Target, a mercuric transport protein periplasmic component from Candidatus Thioglobus sp. (possibly just one domain): MLCMMLLVGGSAVALEKLKMVSLAVPTMNCAMCPITVSKSLMNIPGVQIVDAQLEEGIVQVSFNDQVTGIDAMTYATKMAGYPSYLIKE

Starting binder, a nanobody numbered sequentially along its chain: QVQLQESGGGLVQAGGSLRLSCKASGITISSYLMTWYRQAPGKERELVALISTSGKTYTVDSVKGRFTISRDNVQNTVYLEMNNLKPEDTAVYYCNAIRPGYGLDYWGQGTQVTVSS

The site includes the target's Pro26 and Asn29 loop, an acidic stretch at Glu55 and Glu56 following Leu54, and the tail from Tyr85 to Glu89. The nanobody meets Asn29 with CDR3, the acidic stretch mainly with CDR2, and the tail with CDR2 and framework residues. Nothing here is measured in a lab: the structures and the effect of every change come from a prediction model. Each step mutates the incumbent, the best design so far, and is compared with it.

## Step 1: CDR2 and CDR3

S54W, I98D and P100I together are predicted to be deleterious. In the incumbent, Ser54 hydrogen-bonds to target Glu56, Ile98 packs against target Pro26 and Asn29, and Pro100 against target Leu54 and Glu55. The variant has no reliable docked structure, so which disruption matters is unknown.

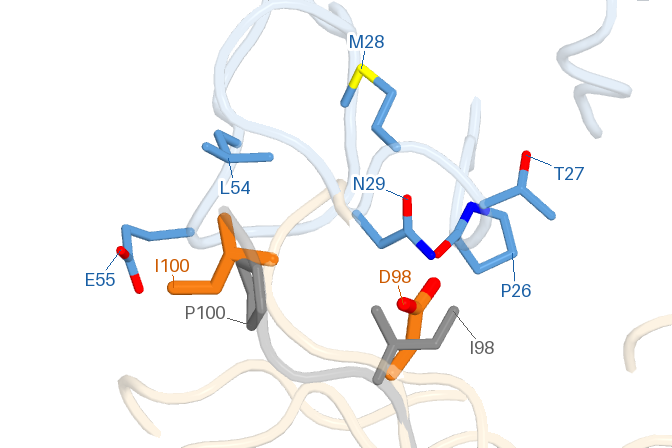
P100I and I98D overlaid on the earlier pose near target Pro26, Asn29, Leu54 and Glu55, with old side chains gray, new ones orange and target residues blue. These views use one predicted model apiece and draw its polar contacts as dashes; the text goes by what most predictions agree on, which may be fewer bonds.

## Step 2: position 31

S31N is predicted to be neutral. Neither residue holds a steady contact with the target from this CDR1 position, and Ser31 stays.

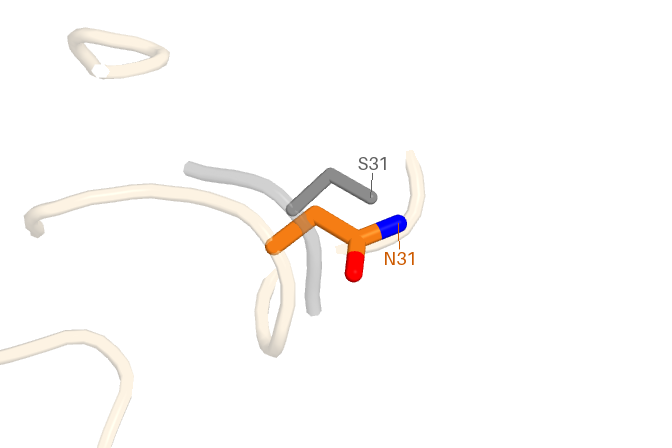
S31N, with no target residue close enough to draw.

## Step 3: position 35

T35S leaves predicted binding about the same. Both side chains only graze target Pro26. Elsewhere, framework Glu44 gains a salt bridge to target Lys78, while binder Ile98 slips off target Pro26. Thr35 stays.

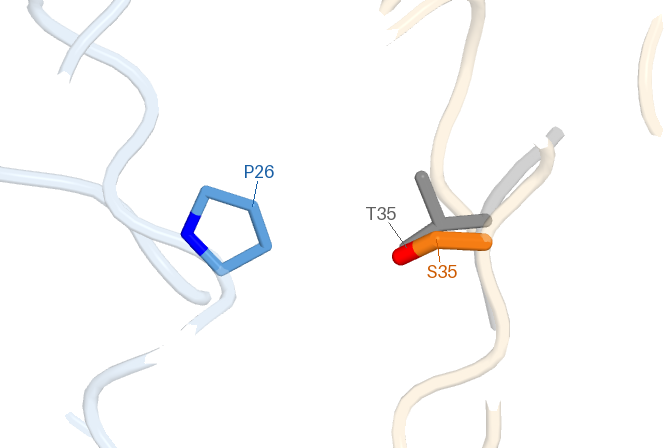
T35S beside target Pro26.

## Step 4: position 58

With Y58R, predicted binding is stronger, giving a new incumbent. Tyr58 in CDR2 packs against target Ile58 and Ile87. Arginine keeps that packing and adds salt bridges to target Glu56 and Glu89, so it probably suits a hydrophobic patch flanked by acids, offering both a long aliphatic stem and a positive tip.

Elsewhere, binder Tyr37 gains packing on target Pro26 as Ile98 loses it, the Glu44 salt bridge appears again, and binder Thr53 loses its hydrogen bond to the target Glu55 backbone.

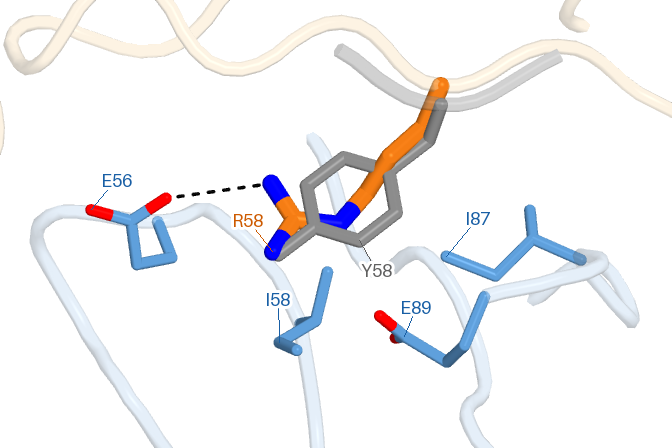
Y58R among target Glu56, Ile58, Ile87 and Glu89.

## Step 5: position 99

R99E is less likely to bind, by the model, and is dropped. Both CDR3 residues only brush target Asn29, but the pose shifts. Reversing a charge near an acidic surface may be responsible, though no direct contact shows it.

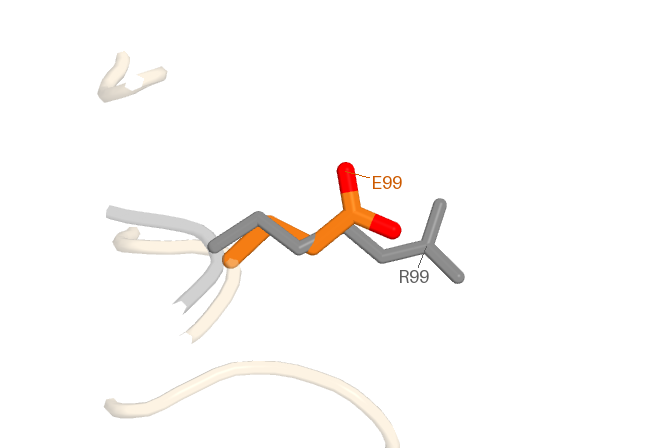
R99E, with no target residue close enough to draw.

## Step 6: positions 33 and 104

L33I with L104I is predicted to be neutral and is not adopted. Position 33 stays in light contact with the target around Glu55 and Glu56, and position 104 with target Asn29. Binder Thr59 gains a backbone hydrogen bond to target Lys88 and Ile98 regains target Pro26, without evident benefit.

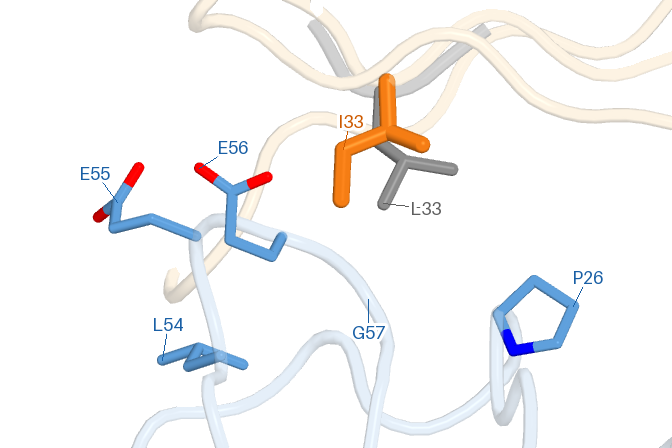
L33I near target Pro26 and Leu54 through Gly57.

## Step 7: positions 33, 98 and 104

L33I and L104I, now joined by I98V, are predicted to be beneficial, and all three are carried forward. Val98 packs against target Asn29 as isoleucine does, Ile33 now packs against target Glu55, and Ile104 remains marginal. Binder Leu47 reaches target Ala24, and Thr53 and Thr59 hydrogen-bond to the backbone of target Glu55 and Lys88, respectively.

Only I98V separates this variant from step 6, so it seems to tip the balance in this background, perhaps because a smaller side chain lets the surfaces settle together.

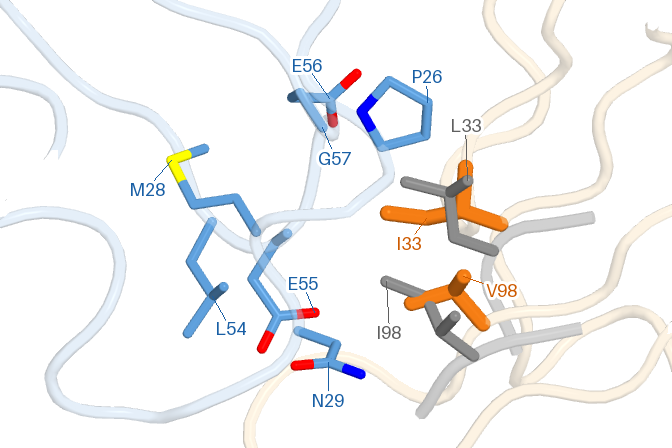
L33I and I98V with target Pro26, Asn29, Glu55 and Glu56.

## Step 8: position 98

V98M gives weaker predicted binding, so Val98 stays. Methionine still packs against target Asn29, and the contacts do not explain the loss. A compact, branched side chain may fit better than a long, flexible one.

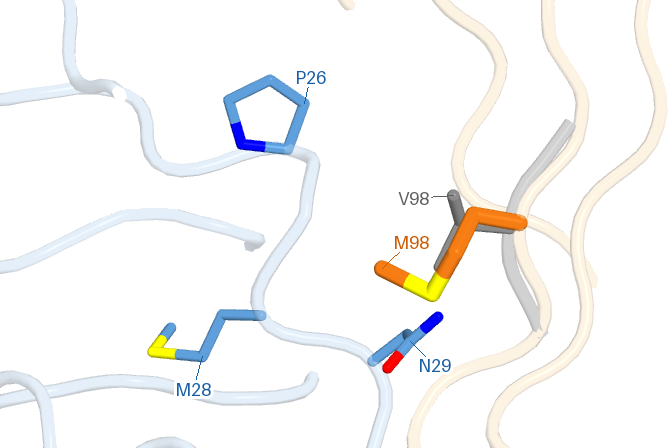
V98M beside target Pro26, Met28 and Asn29.

## Step 9: positions 32 and 57

Y32N with T57A is more likely to bind, by the model, and becomes the incumbent. Position 32 has no steady target contact either way, and Ala57 gives up threonine's faint touch on target Glu89. Binder Ile33 gains packing against target Glu56. The benefit looks indirect and cannot be assigned to either mutation.

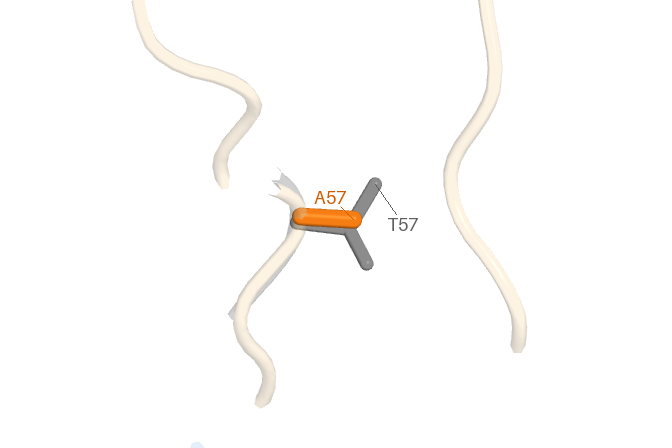
T57A, with no target residue close enough to draw.

## Step 10: positions 102 to 104

Y102D, G103V and I104Y are predicted to be strongly deleterious and are discarded. Asp102 retains the backbone hydrogen bond to target Asn29, and Tyr104 remains peripheral, but Val103 loses the backbone bond that glycine makes to the same residue. Glycine may permit a loop shape that valine resists, although this step does not isolate it.

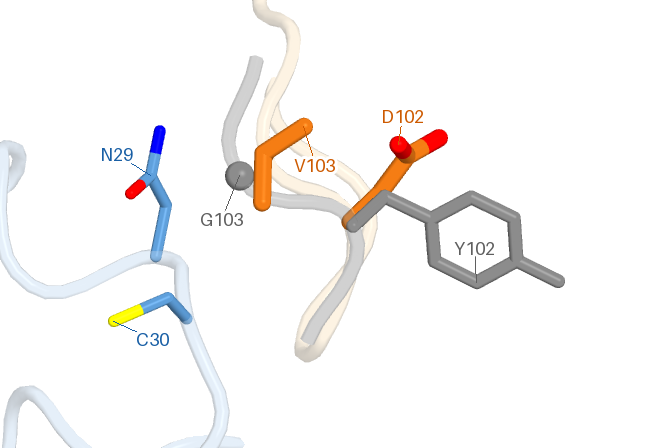
G103V and Y102D beside target Asn29 and Cys30.

## Step 11: positions 33 and 52

I33N with S52Y makes predicted binding much weaker, and the incumbent stands. Ile33 packs against target Glu55 and Glu56, while Ser52 packs against and hydrogen-bonds to that same Glu56. The variant cannot be placed with confidence; lost hydrophobic packing and crowding by tyrosine are both plausible causes.

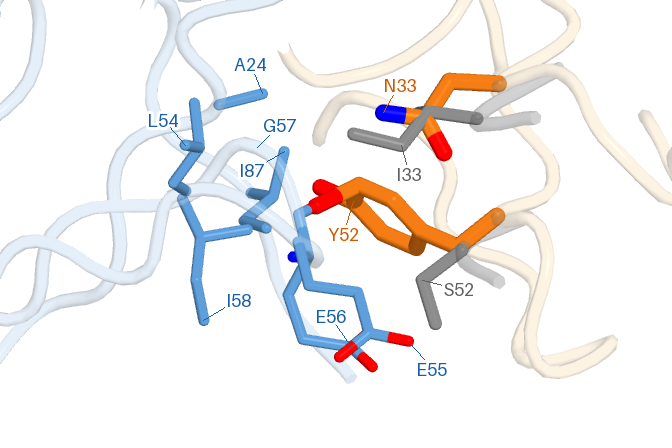
S52Y and I33N near target Leu54 through Ile58.

## Step 12: positions 53, 98 and 104

The combination of T53E, V98P and I104K is far less likely to bind, by the model, and is dropped. Thr53 hydrogen-bonds to both the backbone and side chain of target Glu55. Glutamate keeps a backbone bond but brings two negative charges together, which probably hurts. Pro98 only grazes target Asn29 and Pro26, Lys104 has no steady contact, and binder Ile33, Leu47 and Pro100 each lose some packing.

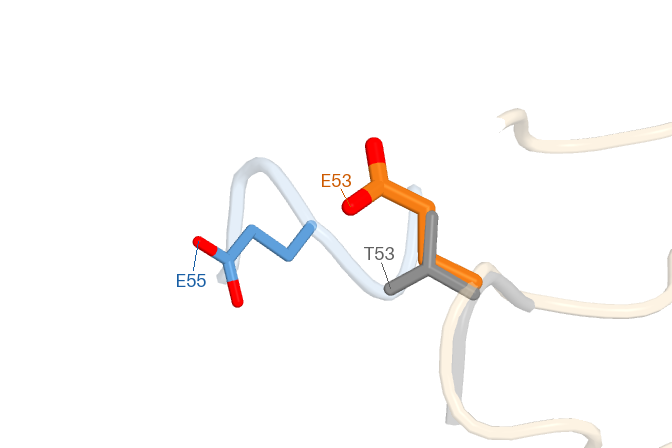
T53E beside target Glu55.

## Step 13: positions 33, 103 and 104

I33G, G103R and I104V together give much weaker predicted binding and are not kept. No dependable pose emerges. Glycine removes the side chain that packs against target Glu55 and Glu56, while arginine adds bulk where the binder backbone meets target Asn29; either could be costly.

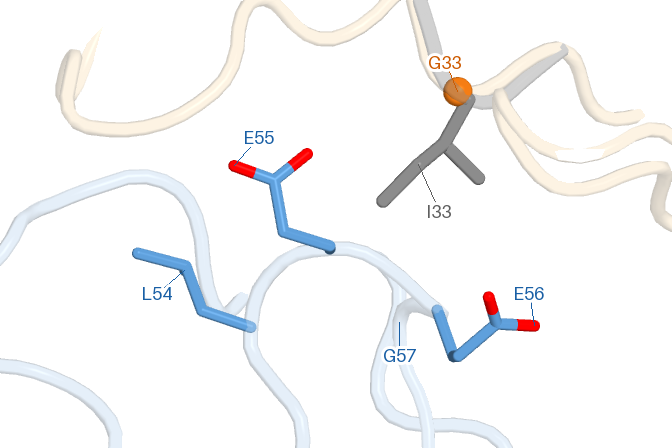
I33G overlaid on the earlier pose, near target Leu54 through Gly57.

## Step 14: positions 56, 101 and 105

K56S, G101S and D105Q are predicted to be highly deleterious, leaving the incumbent in place. Binder Lys56 forms a salt bridge with target Glu89 that serine cannot replace. Ser101 loses glycine's backbone hydrogen bond to target Asn29 and merely brushes the surrounding residues, and Gln105 loses a faint touch on that asparagine. The two lost polar interactions are the likeliest causes.

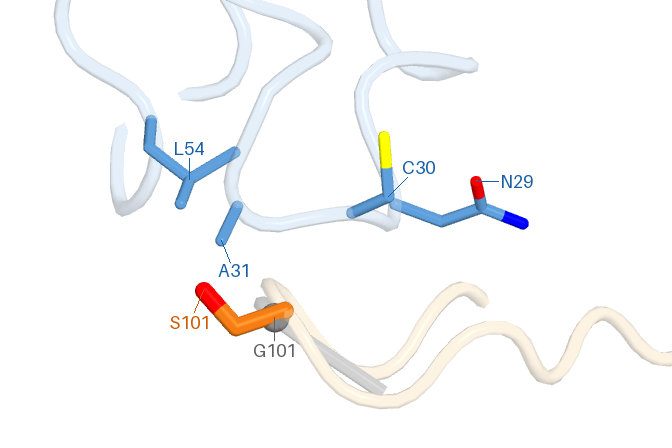
G101S with target Asn29, Cys30, Ala31 and Leu54.

## Step 15: positions 50 and 100

With L50E and P100R, binding is predicted to be far weaker, and neither is kept. Leu50 lies lightly against target Ala24, Glu56, Gly57 and Ile87, and Pro100 packs against target Leu54 and Glu55. The variant's placement is uncertain, but an acid near target Glu56 or a CDR3 loosened by losing proline could be to blame.

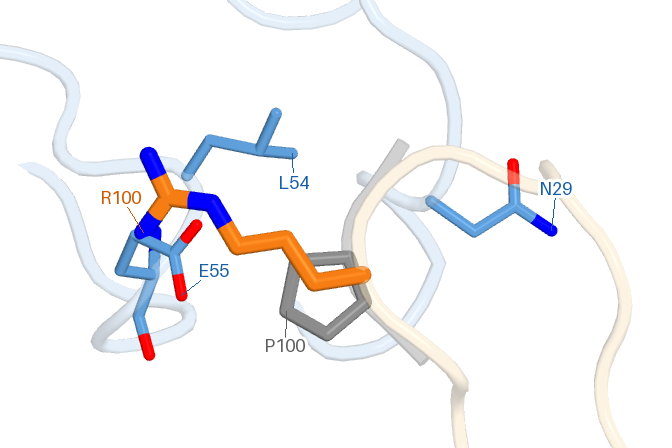
P100R overlaid on the earlier pose, near target Asn29, Leu54 and Glu55.

## Step 16: positions 33, 58 and 59

I33L, R58E and T59R make a design much less likely to bind, by the model, and it is set aside. Glu58 loses arginine's salt bridges to target Glu56 and Glu89, packing only against target Ile87. Arg59 loses the backbone bond to target Lys88, Leu33 shifts toward target Pro26 and Gly57, and binder Leu47 leaves target Ala24 and Pro26. Given step 4, the charge reversal is the leading suspect.

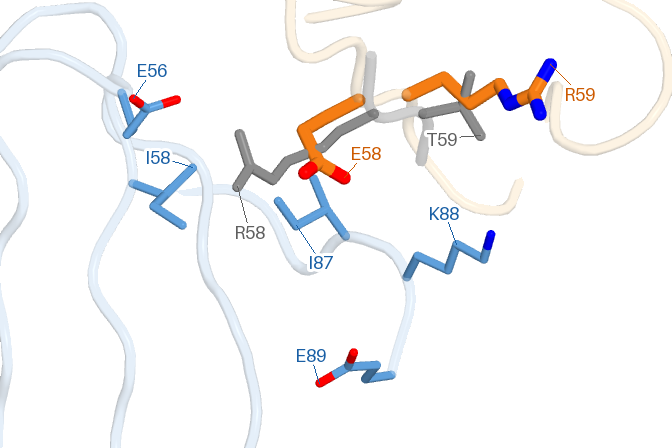
R58E and T59R with target Glu56, Ile58, Ile87, Lys88 and Glu89.

## Step 17: positions 53 and 98

T53Y with V98S is predicted to be deleterious and is dropped. Tyr53 packs against target Glu55 and bonds to its backbone, but loses threonine's bond to its side chain. Ser98 trades packing against target Asn29 for a hydrogen bond, and binder Ile33 leaves target Glu56. The new contacts apparently do not repay those lost.

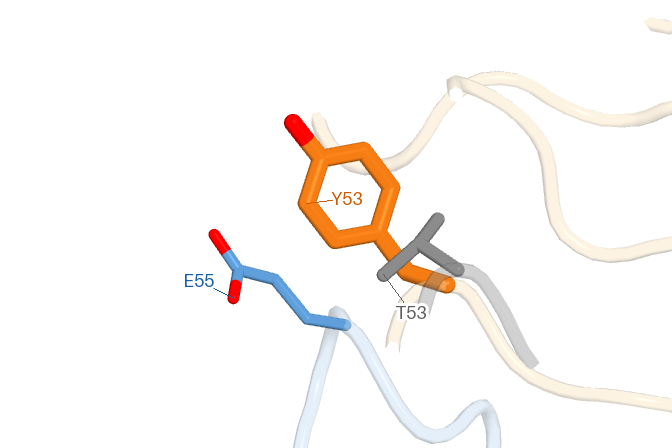
T53Y beside target Glu55.

## Step 18: positions 59 and 100

T59N with P100I weakens predicted binding, so the incumbent holds. Asn59 preserves the backbone bond to target Lys88, while Ile100 keeps target Leu54 but loses Glu55. Binder Val60 and Asp61 gain contacts with target Tyr85 and Leu86, respectively, yet Ile33 leaves both glutamates and Leu47 leaves target Ala24. A better hold on the tail seems not to offset these losses.

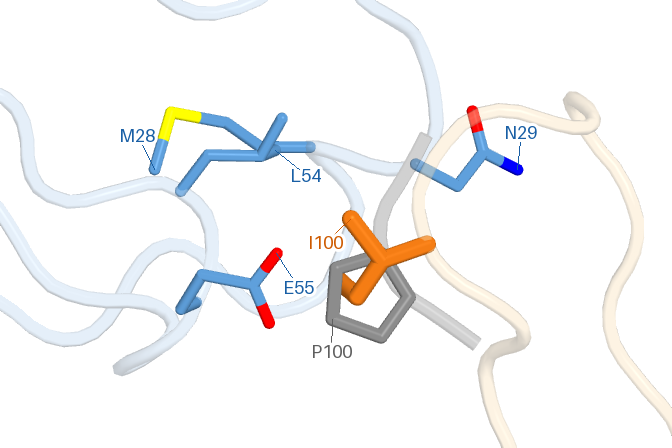
P100I with target Met28, Asn29, Leu54 and Glu55.

## The resulting design

The best design comes from step 9 and carries Y32N, L33I, T57A, Y58R, I98V and L104I. Its predicted binding is much stronger than the starting nanobody's, with moderate confidence in the modelled interface.

Final sequence: QVQLQESGGGLVQAGGSLRLSCKASGITISSNIMTWYRQAPGKERELVALISTSGKARTVDSVKGRFTISRDNVQNTVYLEMNNLKPEDTAVYYCNAVRPGYGIDYWGQGTQVTVSS

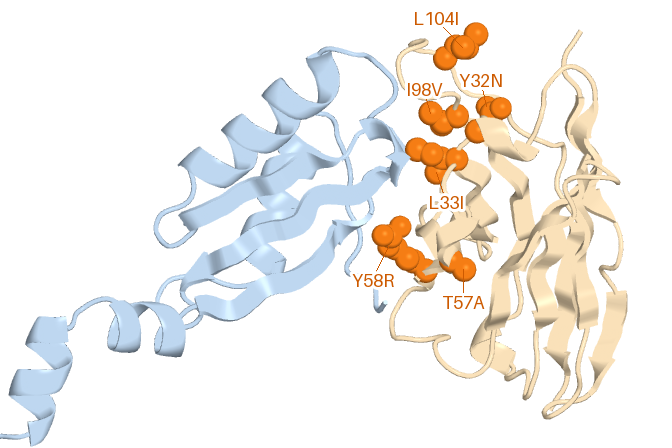
The final complex, with the target pale blue, the binder pale orange and side chains that differ from the start as orange spheres.

## What this target wants

The predictions favor meeting the target's glutamates with positive charges and small hydroxyls. The clearest case is binder Arg58, which bridges target Glu56 and Glu89 while packing against its isoleucines. Binder Lys56 also pairs with Glu89, Ser52, Thr53 and Ser54 hydrogen-bond to the acidic stretch, and Ile33 packs against it.

At target Asn29, they favor compact Val98 and backbone hydrogen bonds from binder residues 101 to 103, with both glycines retained and Pro100 resting on target Leu54 and Glu55. Framework Tyr37 and Leu47 cover target Pro26, Glu44 pairs with target Lys78, and the backbone of binder residue 59 holds target Lys88.

The predictions argue against methionine at binder position 98 and glutamate at 99. More tentatively, since these changes come only in combinations, they disfavor acids at 50, 53 or 58, aromatics at 52 to 54, glycine or asparagine at 33, and replacing Pro100, Gly101 or Gly103.